Student: The target is the UPF0102 protein AA637_01810 from Cyanobacterium: MITLGELGEKIVSTWLEPQNYQILHHRWHCRWGEIDLIALDSNNSELVFIEVKTRKPQNWDQNGLEALNINKQKKIYTTAQIFLSKNPLWQNYNCRFDLILSTYIIRKNNSNQGSIKILNSNQIMYKNHIFTIKDHLKNVL

The starting nanobody, numbered sequentially, is: QVQLQESGGGLVQPGGSLRLSCAASGTILKYYPNGWYRQAPGKERELVASISIDGWANYAESVEGRFTISRDNVKNTLYLQMNSLKPEDTAMYYCRDRVRQSWGQGTQVTVSS

Predicted starting complex, target first:
């Protein structure tokens, strides 16, 4: 069973691909941490390290930037440095760190059997979940 | 020099299946994200399916659940398994190394009764 976090990451990747992002890795990890998505933003040739946060609408207790606390920021930085040291192909790219925030609601009637359906520019349905991309915060670190 | 050779297209009835292949030379597919694109007459090329370096796949909404992208790193070949084909899937299909790009010749898929 896919977790809500994994589902959110899949939804975000589906939302990013039409915007000329190319997903390089999902949940790339090393001893020091994990990065939810690593992508190439082909619009400006930047390597993007992406953290995805998915919450119910009523469970947002802070603005988007507070979802990425200082300890998480340190782990993301360290993990990105390790990634670059191990992947010479990507070492010369300009890099940035993004935070993508989504919310979801659950519909009682399940009319979508196991496929991702794009509803509009920021809403995506999977099974009985409707996700809304709340914010794409670029260069947050 | 990068060369990508698509094959496996053809004429098929609605509901049928085809498997497309993309043999690559001059590049090693596993080092880059790869994708299948299609272009129907009078339309722009669109991304149909993509696969990340670590093998994680994404699909266009119109094909999700029916198409499967895969990569054989030993044969250096990208595949697209197409099931439950519909007339709207009729197009020229192209594979692409999504970073170091050139386009191949494509392979025609035609779905009609």
């Amino acid at each position: 069973m896919i977790t809500l976090g994994e589902l959110g990451e899949k939804i975000v990747s589906t939302w990013l691909e039409p915007q000329n992002y190319q997903i390089l890795h999902h949940r790339w990890h090393c001893r020091w941490g994990e990065i939810d998505l690593i992508a190439l933003d082909s619009n400006n040739s930047e390597l993007v390290f992406i953290e995805v946060k998915t919450r119910k609408p009523q469970n947002w207790d802070q603005n988007g930037l507070e979802a990425l606390n200082i300890n998480k920021q340190k782990k993301i930085y360290t993990t990105a440095q390790i990634f670059l040291s191990k992947n010479p192909l990507w070492q010369n790219y300009n890099c940035r760190f993004d935070l993508i925030l989504s919310t979801y609601i659950i519909r009682k009637n399940n009319s979508n059997q196991g496929s991702i359906k794009i509803l509009n520019s920021n809403q995506i349905m999977y099974k009985n979940h409707i996700f809304t991309i709340k914010d794409h915060l670029k260069n947050v670190l | 020099q990068v060369q990508l050779q698509e094959s496996g297209g053809g004429l098929v009835q609605p509901g049928g299946s085809l498997r497309l292949s993309c043999a690559a030379s001059g590049t090693i597919l596993k080092y880059y994200p790869n994708g299948w694109y299609r272009q129907a007459p009078g339309k722009e090329r669109e991304l149909v399916a993509s696969i990340s370096i670590d093998g994680w796949a994404n699909y266009a909404e119109s094909v999700e659940g029916r198409f499967t992208i895969s990569r054989d790193n030993v044969k250096n070949t990208l595949y697209l398994q197409m099931n439950s084909l519909k007339p709207e899937d009729t197009a020229m299909y192209y594979c692409r190394d999504r970073v170091r790009q050139s386009w191949g010749q494509g392979t025609q898929v035609t779905v009609s009764s």

Tutor: Every structure and binding change here comes from prediction, not measurement.

Student: Binder Tyr31 in CDR1 grazes target Leu89 and Trp90, while Arg98 in CDR3 forms a salt bridge with target Glu17 and meets Gln22. Is Y31D+R98K worth synthesizing for tighter binding?

Tutor: Yes, likely: predicted binding improves, so this becomes the working design. Asp31 rests against target Leu89, and binder Tyr32 shifts from Leu89 to Trp90. Lys98 keeps the salt bridge and hydrogen-bonds to target Gln22. Retaining a positive charge probably suits Glu17, but neither substitution can be credited alone.

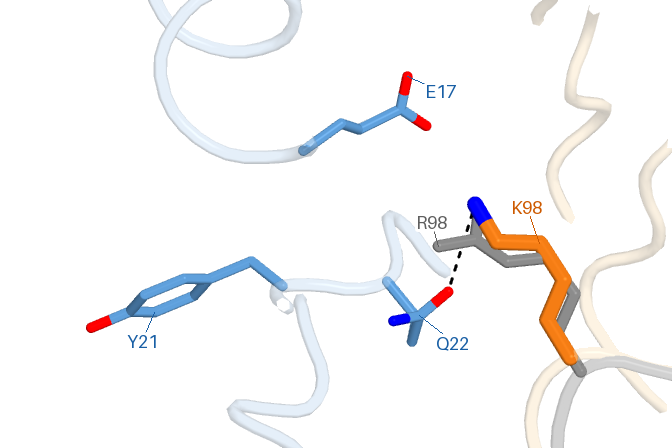
R98K beside target Glu17, Tyr21 and Gln22, with the old side chain gray, the new one orange and the target blue. Dashes in these pictures mark polar contacts in a single prediction; a bond that most other predictions lack is treated as absent in the text.

Student: Binder Pro33 lies against target Leu24. Ile53 in CDR2 makes a backbone hydrogen bond with Leu24 and packs against it, His25 and Trp90. Does P33A+I53L bind better?

Tutor: No, it is predicted to be far worse, with no reliable bound arrangement. Both substitutions reshape the surface around target Leu24, which may demand a close fit.

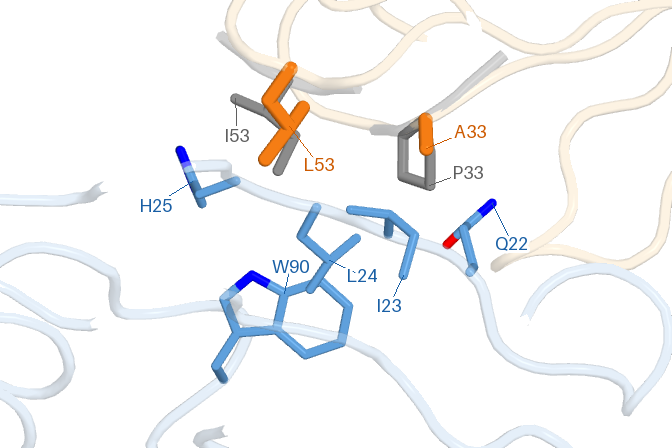
I53L and P33A near target Leu24, His25 and Trp90.

Student: Binder Leu29 in CDR1 makes no lasting contact with the target. How would you describe the impact of L29I?

Tutor: Negative, most likely, so Leu29 stays. Ile29 makes no lasting contact either, leaving the predicted loss unexplained.

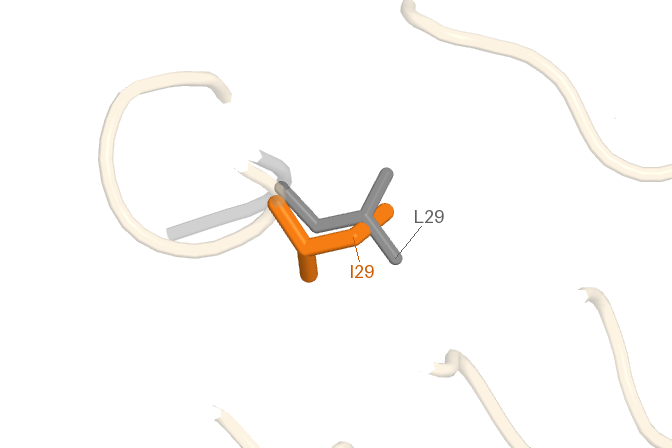
L29I, with no target residue near enough to draw.

Student: Binder Tyr32 touches target Trp90, Ser50 hydrogen-bonds to target Glu17, and Ser52 sits against target Ile23 and Leu24. Does binding get worse or better with Y32H+S50H+S52Y?

Tutor: Much worse, most likely; the prediction finds no convincing placement. Rings replacing the small CDR2 serines could crowd the interface, though the change at 32 may also contribute.

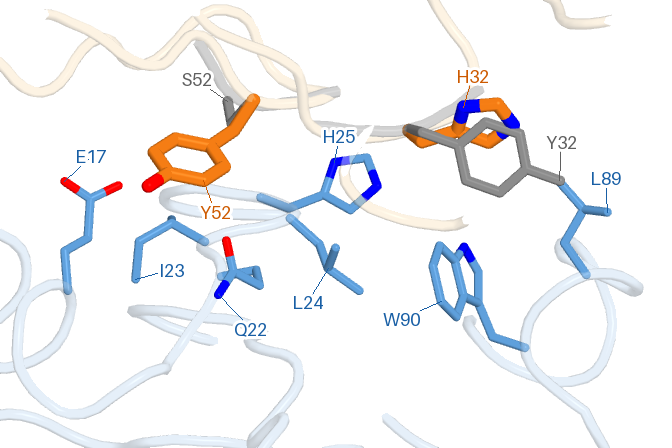
S52Y and Y32H overlaid on the earlier design's pose, near target Ile23, Leu24 and Trp90.

Student: Would S52T+K98L disrupt binding? Binder Ser52 touches target Ile23 and Leu24, and Lys98 engages target Glu17 and Gln22.

Tutor: Yes, predicted binding is badly disrupted, and no dependable complex emerges. Leucine can form neither the salt bridge nor a side-chain hydrogen bond, and threonine adds a branch near the target strand. Either could be responsible.

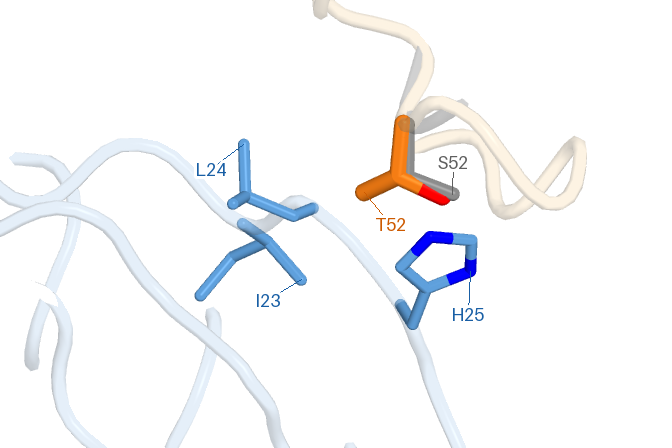
S52T overlaid on the earlier design's pose, beside target Ile23, Leu24 and His25.

Student: Binder Asn34 in CDR1 has no stable target contact. Is N34M worth making?

Tutor: Yes, likely. Predicted binding improves, and Met34 joins the working design. It has no stable target contact either, so the interface doesn't explain the gain. Perhaps the nonpolar side chain supports the loop from within.

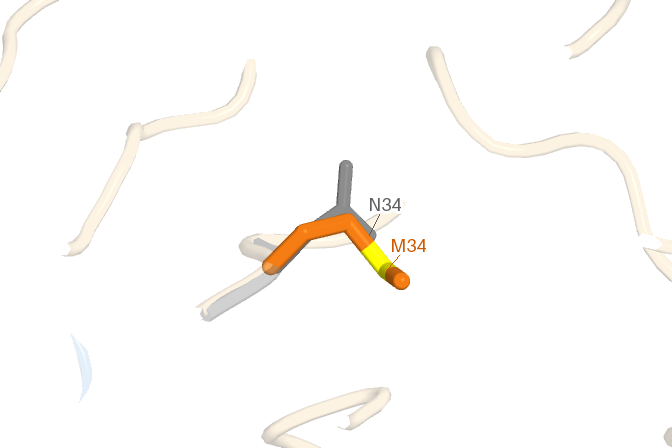
N34M, with no target residue close enough to show.

Student: Binder Ile53 packs against target Leu24, His25 and Trp90. Does the nanobody bind better with I53V?

Tutor: No, worse in the prediction. Val53 keeps the backbone hydrogen bond and the packing on target Leu24 and His25, but loses Trp90. Valine is a carbon shorter, and that nonpolar reach appears to matter.

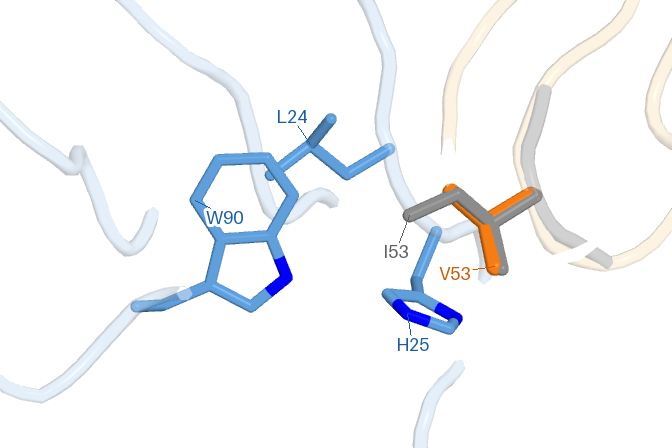
I53V beside target Leu24, His25 and Trp90.

Student: Binder Tyr32 contacts target Trp90, Ser50 bonds to target Glu17, and Trp56 in CDR2 leans on target His26. What is the impact of Y32I+S50H+W56L?

Tutor: Strongly negative, most likely, with no trustworthy pose predicted. Aromatic surface is removed at 32 and 56, and bulk is added at 50. S50H also appeared in an earlier design that lost its pose, which makes it suspect without isolating it.

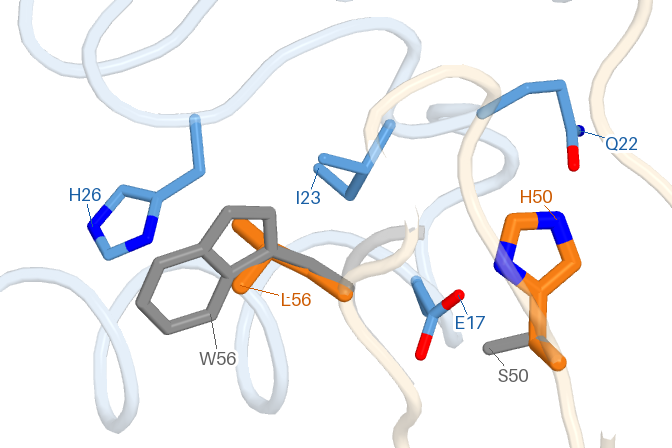
W56L and S50H overlaid on the earlier design's pose, near target Glu17, Ile23 and His26.

Student: Binder Gln101 in CDR3 just brushes target Ser42. Is binding worse or better with Q101T?

Tutor: Worse, most likely. The shorter Thr101 has no persistent target contact, although losing such a faint touch is a thin explanation for the predicted drop.

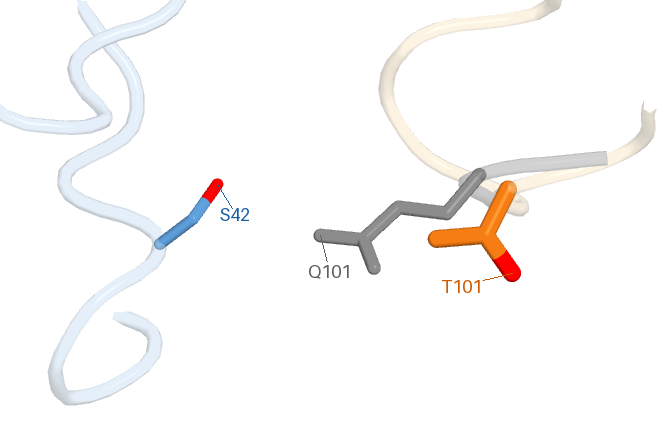
Q101T near target Ser42.

Student: Binder Ser52 lies against target Ile23 and Leu24, and Lys98 pairs with target Glu17 and Gln22. Would S52K+K98Q disrupt binding?

Tutor: Yes, severely, according to the prediction, which settles on no clear pose. Glutamine can hydrogen-bond but lacks the charge for a salt bridge, and lysine may be too long for position 52. Their effects cannot be separated.

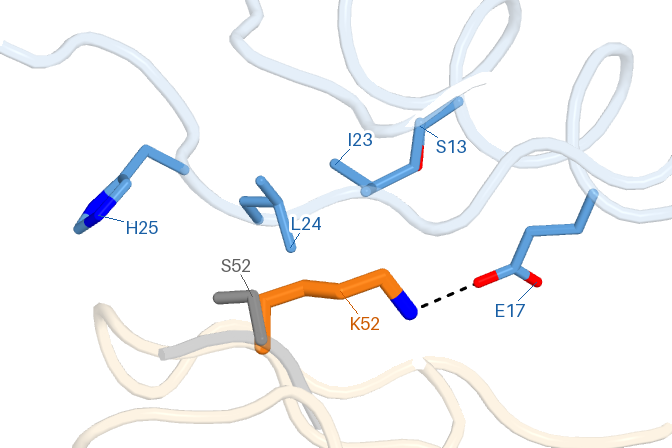
S52K near target Ser13, Glu17, Ile23 and Leu24.

Student: Binder Leu29, Gly55 in CDR2 and Arg100 in CDR3 all lack steady target contacts. Is L29I+G55D+R100H worth synthesizing?

Tutor: Yes, likely. It is predicted to bind better and becomes the working design. The new residues also lack steady contacts, but binder Trp56 gains a hydrogen bond to target His26, possibly through a subtle loop adjustment. L29I alone was unfavorable earlier, so the other substitutions may outweigh it, or its effect may depend on context.

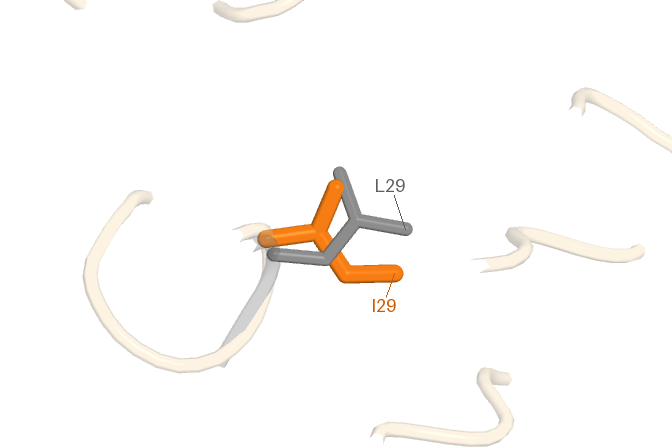
L29I, with no target residue within drawing range.

Student: Binder Ile53 still rests on target Leu24, His25 and Trp90. Does I53Q bind better?

Tutor: No, predicted binding is worse. Gln53 keeps the backbone bond and adds hydrogen bonds to target His25 and Trp90, yet no longer packs against Trp90. As with valine, that loss may be what counts. Polar groups must shed water to bond, so new hydrogen bonds need not repay lost nonpolar packing.

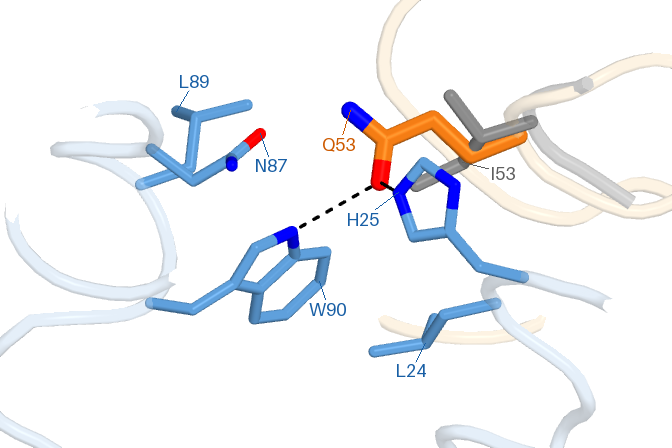
I53Q beside target Leu24, His25 and Trp90.

Student: In the working design, binder Ser52 touches target Ile23. How would you describe the impact of S52A?

Tutor: Negligible, most likely, and Ser52 stays. Ala52 packs against target Ile23 and Leu24, so the hydroxyl seems dispensable. Every design with a larger residue here lost its predicted pose, suggesting that size matters, though each carried other substitutions.

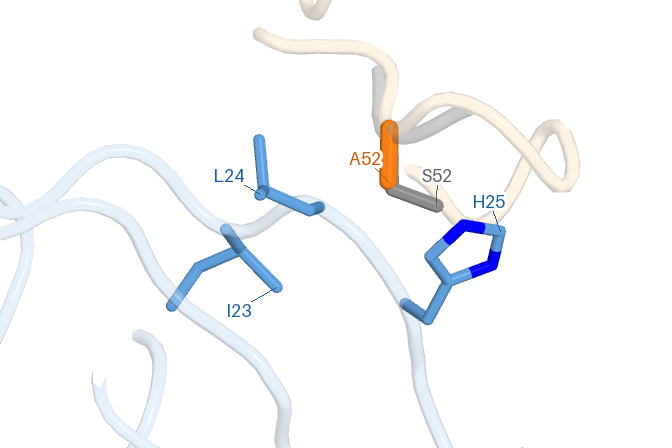
S52A beside target Ile23, Leu24 and His25.

Student: Binder Asp31 contacts target Leu89, and Ile53 contacts target Leu24, His25 and Trp90. Does binding get worse or better with D31T+I53L?

Tutor: Far worse, most likely. Thr31 only skims target Leu89 and Trp90. Leu53 keeps the backbone bond but loses Trp90, presumably because it branches differently from isoleucine. That fits the valine and glutamine results, though D31T may share the blame.

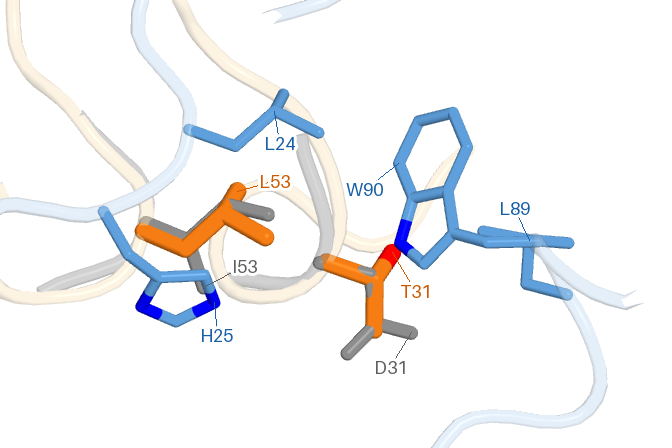
I53L and D31T near target Leu24, His25, Leu89 and Trp90.

Student: Binder Asp31 meets target Leu89, Pro33 meets target Leu24, and Val99 in CDR3 packs against target Leu40 and Trp90. Would D31N+P33G+V99A disrupt binding?

Tutor: Yes, the predicted loss is large. Asn31 still contacts target Leu89, but Gly33 and Ala99 make only glancing contacts. Binder Ile53 also loses target Trp90, and binder Asn58 loses its hydrogen bond to target Glu17. Smaller side chains probably leave the hydrophobic patch poorly filled, and glycine may loosen CDR1.

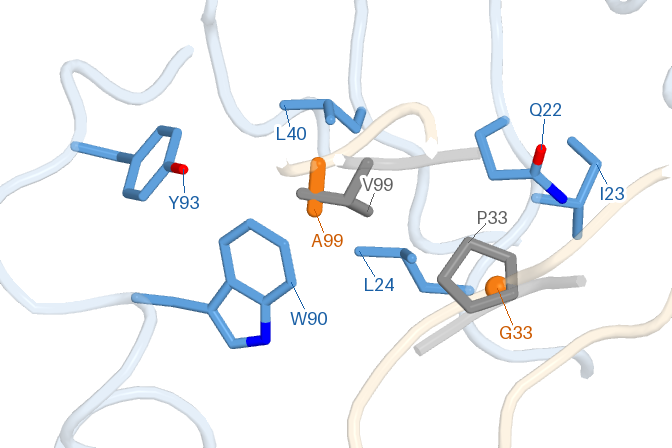
V99A and P33G near target Leu24, Leu40, Trp90 and Tyr93.

Student: Which design is best overall?

Tutor: The working design carrying L29I+Y31D+N34M+G55D+R98K+R100H, which has a confidently modelled interface and is predicted to bind far better than the start. Its sequence is: QVQLQESGGGLVQPGGSLRLSCAASGTIIKDYPMGWYRQAPGKERELVASISIDDWANYAESVEGRFTISRDNVKNTLYLQMNSLKPEDTAMYYCRDKVHQSWGQGTQVTVSS

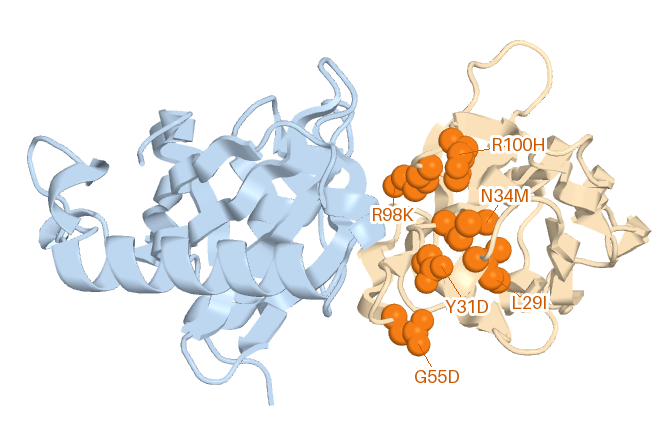
The final complex, with the target pale blue, the binder pale orange and side chains that differ from the start as orange spheres.

Student: What does this target want from a binder?

Tutor: The predictions favor a backbone hydrogen bond to the target strand at Leu24, with snug nonpolar packing around it. Isoleucine at binder position 53 supplies both and reaches target Trp90. Binder Tyr32, Pro33 and Val99 help cover target Leu24, Leu40 and Trp90, while Asp31 meets Leu89.

Across the rest of CDR2, they favor small residues at 50 and 52, with Ser50 bonding to target Glu17 and either serine or alanine at 52. The best design also has the broad Trp56 ring against target Lys10, Ser13, Ile23, His26 and Leu37, and polar Asn58 bonding to Lys10, Ser13 and Glu17. In CDR3, a positive residue at 98 complements target Glu17.

The predictions argue against replacing Ile53, even to gain hydrogen bonds. On evidence from combined substitutions only, they also discourage enlarging 50 or 52, shrinking 33, 56 or 99, and neutralizing 98. Positions without direct contacts still deserve attention, since substitutions there move predicted binding in both directions.